Changing a minibinder against the phosphocarrier protein HPr

Target, HPr from Paenibacillus: MRVHDITVPKHLNSLDLQELSRHASKFSSNVTIRYDQENSHQVEVDVKSLLGMLLMPIEEGTHITIVTKGSDEKEAIDSICDFFIN

Starting binder: SSSEEDKRKALEAMQRNPDVFKKVDDYFEKKVDEVLETSDPDEAEKAIDKLLREAIKILAKLEKKEESN

This is the structural model for those sequences.
């Protein structure tokens, strides 16, 4: 399992999130984003679910945790993190 | 805003009714694929945003149906 914390560096529109979800779907690993709601409840969303991704209340400055688990988990986490930076 | 509240409710519906959520997600992704095949990027973004609002409404309707007496 690979875990990486990031702060979302910029606004992502629906096309950006579609591209991220499509890209994540190329990996066999499970790819999820975890974030905290107001009541300290942690929510986990499958990056491969476009509807789930578009429903997330993430903005520039939101703290998220990326989690990958599977045979290609290292490649997956590096690739997903690079998407947010670029 | 009411849009962000609607998204929050839809995520709660995902957790509460995962089978229903998956059916809506599959339909949504199919519609998005069609938009991407037929639209330029600016039109595609607007169409996807519209499809998202429709998916949120479908999820809300299905959740109310399960709650009705």

All structures and binding outcomes here are computed predictions, with no measurements behind them.

1. Is binding to the target enhanced by the binder's Q15K/F28Y/E29L variant? No, predicted binding is diminished. In helix 2, F28 rests against target L50, L51 and L54, contacts that the more polar tyrosine loses. L29 still touches target L50 but cannot make glutamate's hydrogen bond to its backbone, and K15 in helix 1 finds no lasting partner. The starting design remains the current lead.

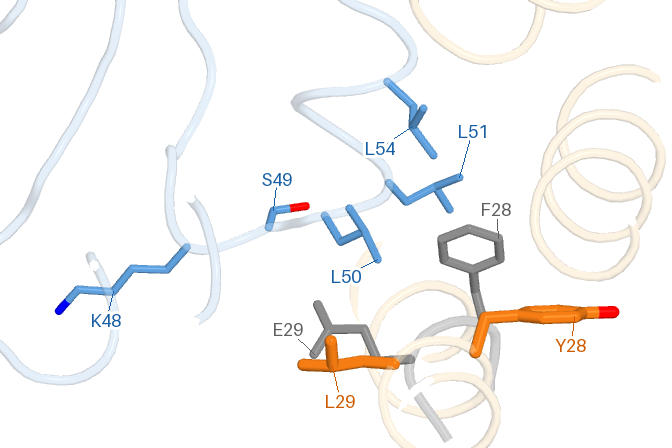
E29L and F28Y beside target L50, L51 and L54, with old side chains gray, new ones orange and target residues blue. Each close-up shows one of several predicted models, with close polar atoms joined by dashes; the text goes by what most predictions agree on, which may be fewer bonds.

2. If K7R/A10V/E29K went into the binder, would the complex be more or less stable? Less stable, by prediction, so the changes are dropped. In helix 1, V10 keeps alanine's contact with target L55, but R7 only grazes that leucine. K29 hydrogen-bonds to the target backbone at K48 instead of L50. No single change can be blamed.

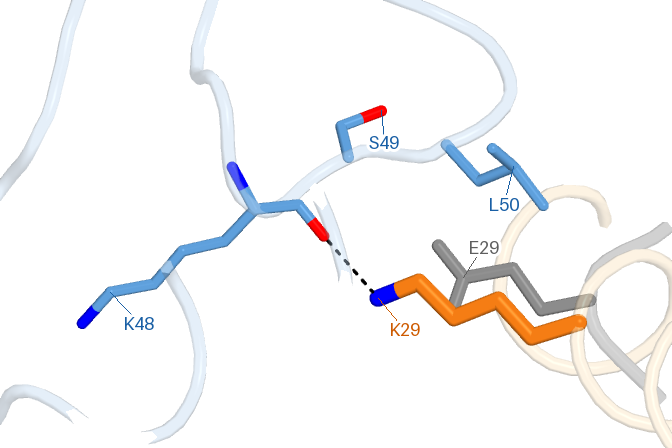
E29K near target K48, S49 and L50.

3. How does binding shift, if at all, with L11V/Q15E? It shifts upward in the model, and this becomes the current lead. The smaller V11 keeps target L55 and adds V43. Where Q15 only brushed target V43, E15 settles against it and H41, hydrogen-bonding to the histidine. Together they probably anchor helix 1 to this target strand.

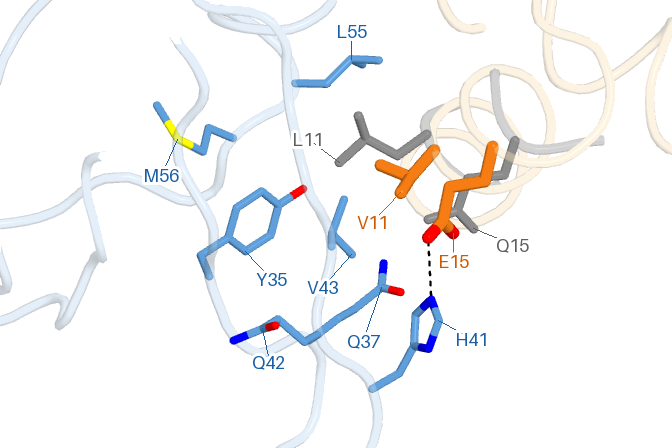
L11V and Q15E with target H41, V43 and L55.

4. Should I expect A10Q/E15D to leave binding intact, or change it? Expect a change for the worse, so the current lead stands. Q10 still meets target L55, but D15 loses target H41 and V43. Aspartate has glutamate's charge on a shorter side chain, which suggests that reach matters here.

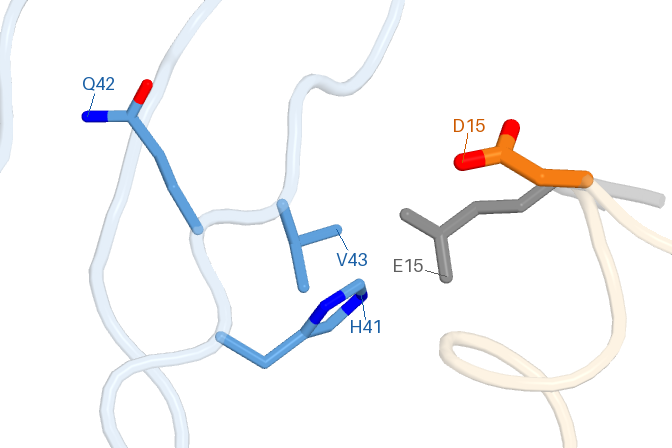
E15D beside target H41, Q42 and V43.

5. Does F21P/L59R enhance binding? No, predicted binding is greatly diminished, and the pair is discarded. The F21 ring in helix 2 covers target L51, G52 and L55; proline gives up these contacts and may also distort the helix. In helix 3, R59 loses leucine's faint touch on target L51.

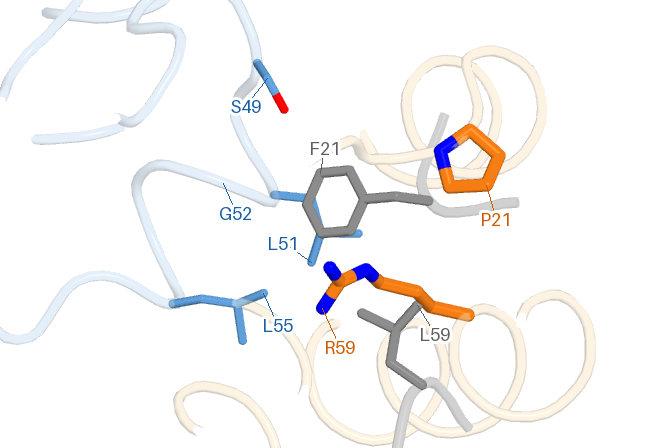
F21P and L59R with target L51, G52 and L55.

6. With K7E/D49S in the binder, would the complex be more or less stable? About equally stable in the model, so the current lead stays. Position 7 lets go of target L55, and position 49 in helix 3 loses its hydrogen bond to target S14. Neither contact appears essential.

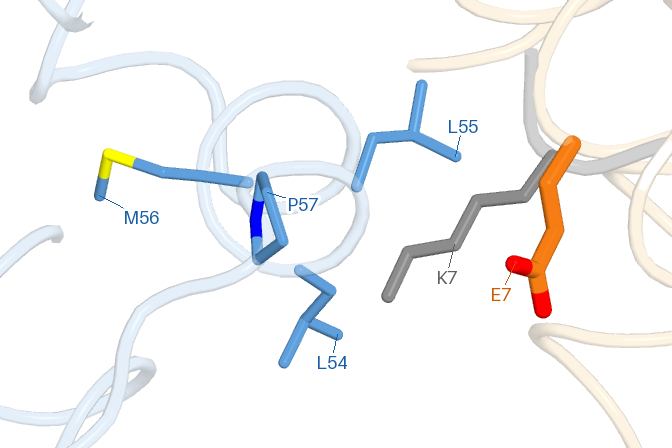
K7E near target L54, L55 and P57.

7. Can you tell me how binding shifts, if at all, with K7F/D25M? It is predicted to shift far downward, and neither change is kept. F7 lies against target L55 as lysine did. In helix 2, M25 still touches target S49 and L51 but loses aspartate's hydrogen bonds to the serine and the L51 backbone. Covering these polar groups with a greasy side chain is plausibly costly.

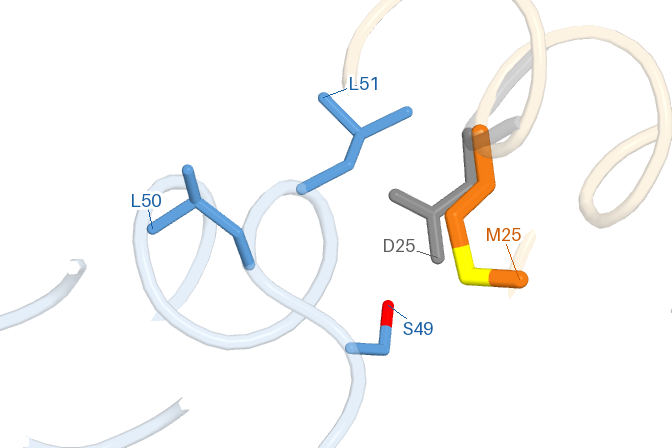
D25M beside target S49, L50 and L51.

8. Would R8V/D25S leave binding intact, or change it? Predicted binding stays about intact, and the current lead is retained. V8 in helix 1, like arginine, only skims target Q37. S25 touches target L51 without aspartate's hydrogen bonds, so those bonds seem dispensable here, perhaps because a small polar residue leaves room for water.

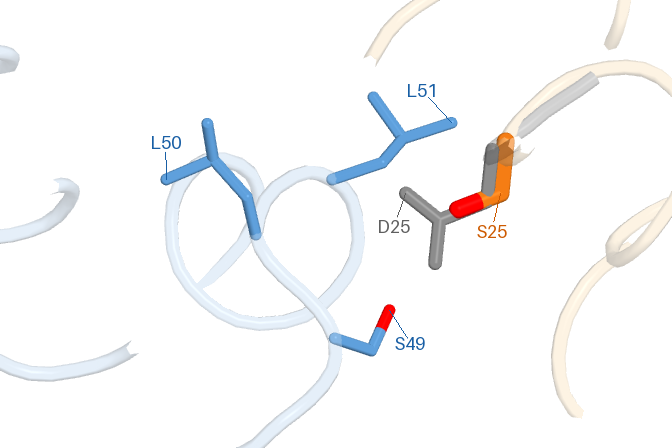
D25S beside target S49, L50 and L51.

9. Is binding enhanced by K7R/I48V? No, it is essentially unaltered in the prediction, and the pair is not adopted. R7 replaces packing against target L55 with hydrogen bonds to the L54 and L55 backbone, while the shorter V48 in helix 3 draws back from target S14. These effects may cancel, or both may be small.

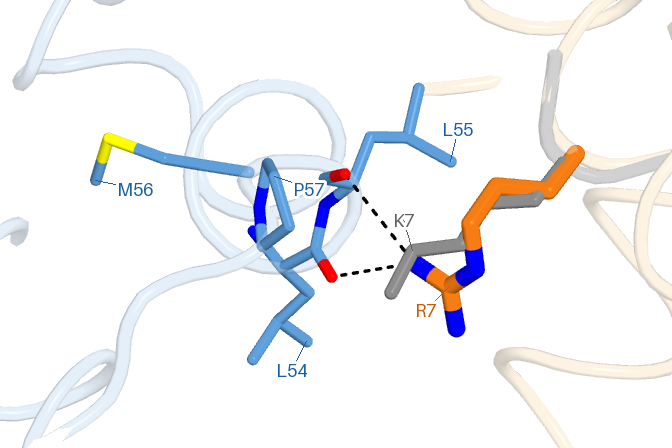
K7R with target L54, L55 and M56.

10. If E15N/D25N/L36G went in, would the complex gain or lose stability? It is computed to lose stability, so the current lead holds. N25 preserves the hydrogen bonds to target S49 and L51. However, N15 loses target H41, and G36 in helix 2 has no side chain to lay against target Q18. Those losses, or glycine's flexibility, could explain the decline.

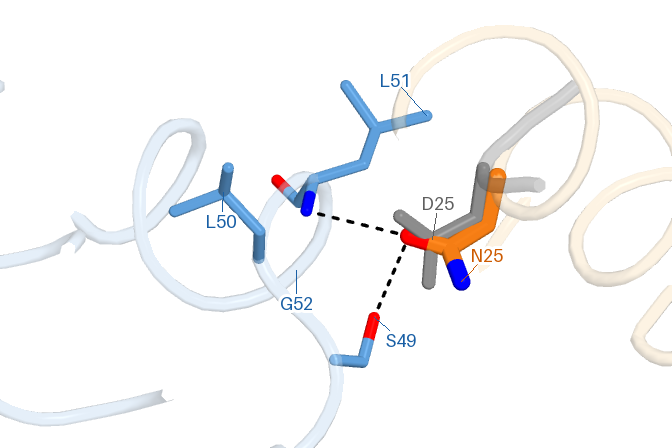
D25N near target S49, L51 and G52.

11. Which way, if either, does binding shift with F28L/E29K/E66A? Upward, by prediction, making this the current lead. L28 keeps target L50 and L51 while releasing L54, and K29 hydrogen-bonds to the backbone of target K48. Binder D25 takes over E29's bond to the target L50 backbone, and binder V32 and E45 gain contacts with target Q18 and S14, respectively. Position 66 stays off the interface. E29K also featured in the setback at step 2, so its value may depend on its companions.

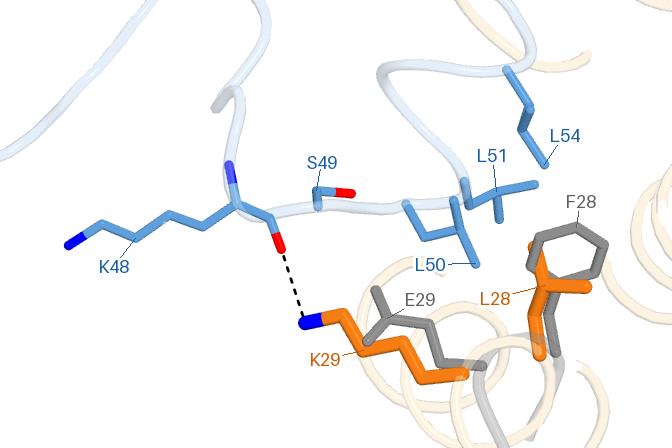
F28L and E29K with target K48, L50, L51 and L54.

12. Should I expect E4W/K7L/V32T to preserve binding, or alter it? Expect it to worsen; the changes are set aside. W4 loses a faint contact with target P57, L7 hardly reaches target L55, and binder V11 slips off that leucine too. T32 keeps valine's contacts with target Q18 and L50, so a looser helix 1 may be responsible.

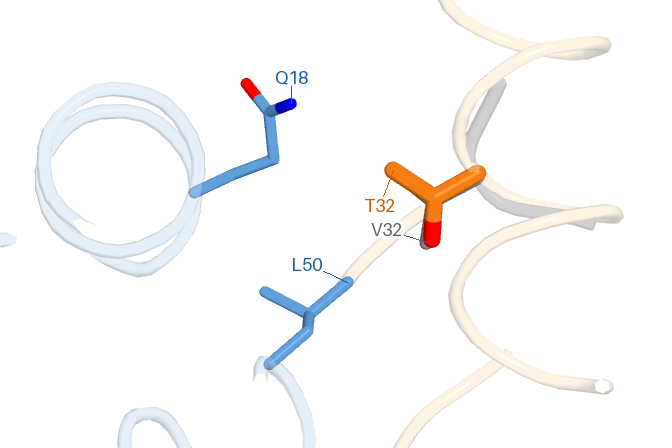
V32T beside target Q18 and L50.

13. Does the I48H/A55W variant enhance binding? No, modelled binding falls sharply, and it is rejected. In helix 3, the more polar H48 trades target L54 for Q18, while W55 loses alanine's light touch on target L51. Binder L28 and L36 also lose contacts, suggesting that the new rings disturb how helix 2 sits.

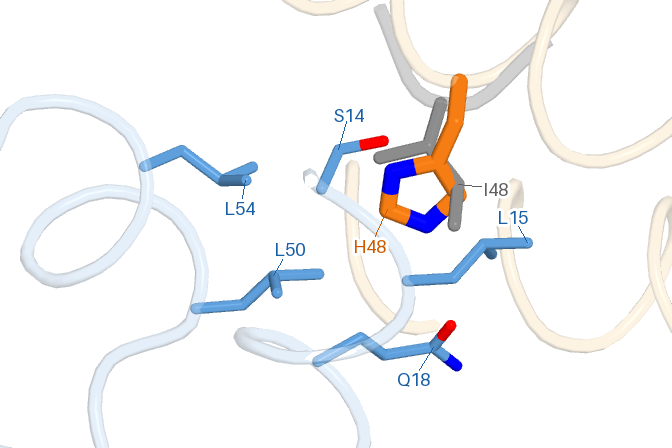
I48H among target S14, L15, Q18 and L54.

14. Would D25V/K29Q make the complex more or less stable? Far less stable in the model, so the current lead stays. V25 loses aspartate's hydrogen bonds to target S49, L50 and L51, and Q29 bonds to the target backbone at L51 instead of K48. The binder shifts position, with its A10 and V11 leaving target L55. As in step 7, a nonpolar residue at 25 seems a poor match.

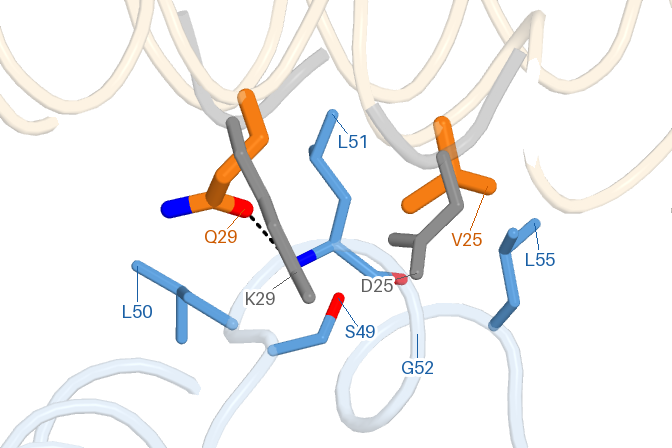
D25V and K29Q near target S49, L50 and L51, with the old binder overlaid on the new pose.

15. How, if at all, does binding shift with V11Q/F21L? Steeply downward, the prediction says, and the pair is dropped. Polar Q11 loses target V43 and scarcely meets L55, while L21 keeps target L51 but not G52 or L55. Binder E15's hydrogen bond to target H41 also goes. Poorer coverage of the hydrophobic patch is a likely cause.

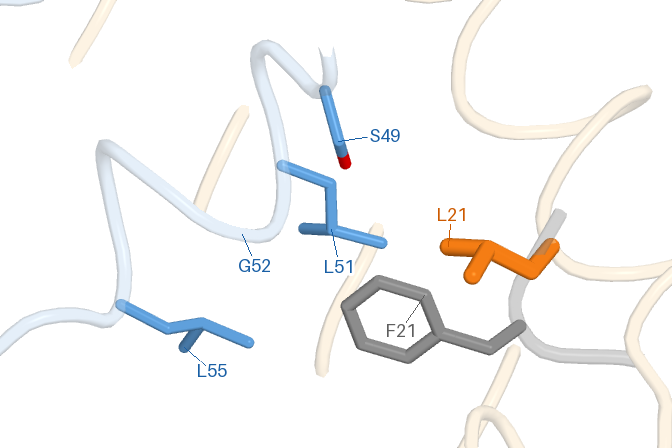
F21L with target L51, G52 and L55.

16. Will E15K/L36I/D49N leave binding intact, or change it? It is predicted to change for the worse, so nothing carries forward. I36 keeps target Q18 and adds L15, and N49 still hydrogen-bonds to target S14. The likelier culprit is K15, which reverses the charge and loses target H41, while binder V11 parts from target V43 and L55.

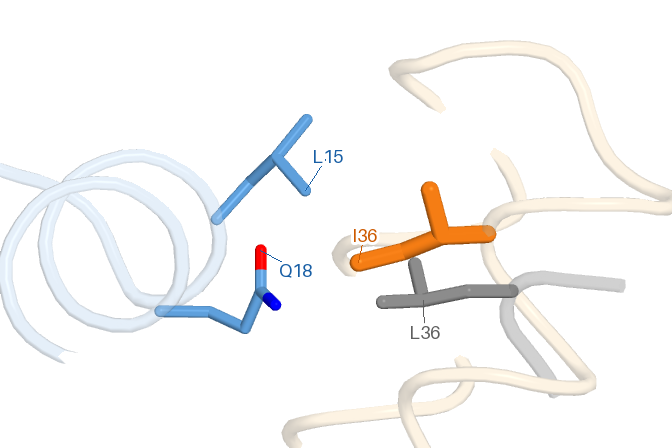
L36I beside target L15 and Q18.

17. Is binding enhanced by R8Y/A44L? No, computed binding is essentially unaltered, and the current lead remains. Y8 exchanges arginine's salt bridge with target E38 for packing against Q37, while L44 in helix 3 meets target L15 more fully than alanine did. The added packing may simply offset the lost charge pair.

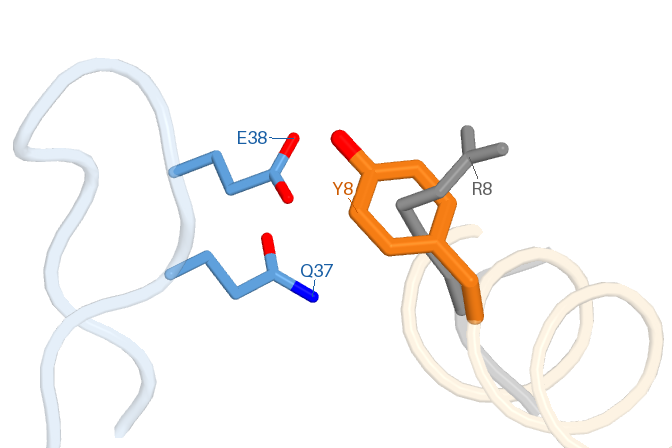
R8Y near target Q37 and E38.

18. If F21V/L28I went into the binder, would the complex be more or less stable? Much less stable, as modelled, so neither is kept. I28 retains target L50 and L51, but the small V21 merely brushes L51 and loses G52 and L55. Binder K7 and V11 also leave target L55, and binder D25 loses its bond to target S49. The missing ring is again the probable cause.

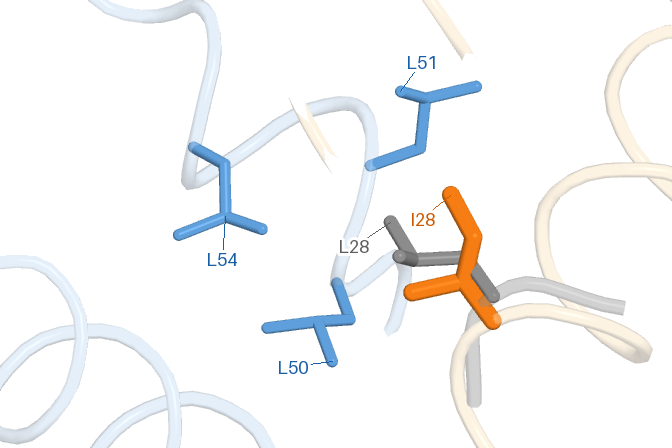
L28I with target L50, L51 and L54.

The best design overall comes from step 11. It carries L11V/Q15E/F28L/E29K/E66A and is predicted to bind better than the start, with a confidently modelled interface.

Final binder: SSSEEDKRKAVEAMERNPDVFKKVDDYLKKKVDEVLETSDPDEAEKAIDKLLREAIKILAKLEKKAESN

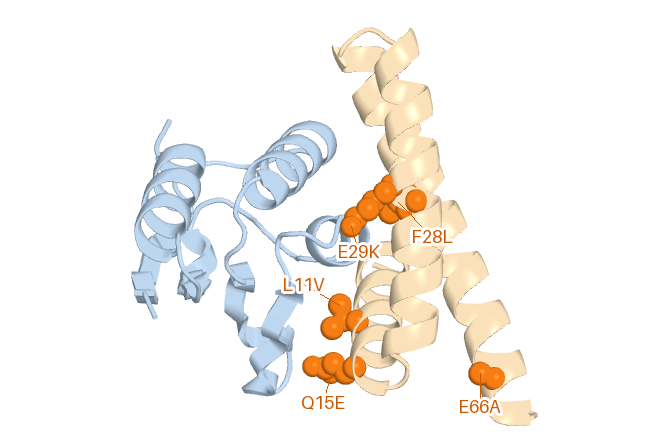
The final complex, with the target pale blue, the binder pale orange and side chains that differ from the start as orange spheres.

What does this target want from a binder? The predictions favor hydrophobic cover for target L50, L51, L54 and L55, supplied by phenylalanine at binder position 21 and aliphatic residues such as binder V11, L28, V32 and I48. Around that patch, they favor hydrogen bonding from the binder: glutamate at 15 to reach target H41, aspartate at 25 for target S49 and the adjoining backbone (though serine is tolerated), and lysine at 29, in company with L28, for the target K48 backbone. Binder positions 8, 44 and 49 look more forgiving.

Because every step combines changes, these preferences are inferred. The largest predicted losses argue against replacing binder F21 with proline or a smaller aliphatic residue, making position 25 nonpolar, or putting rings at 48 and 55 together. Shortening binder E15 or reversing its charge also looks best avoided.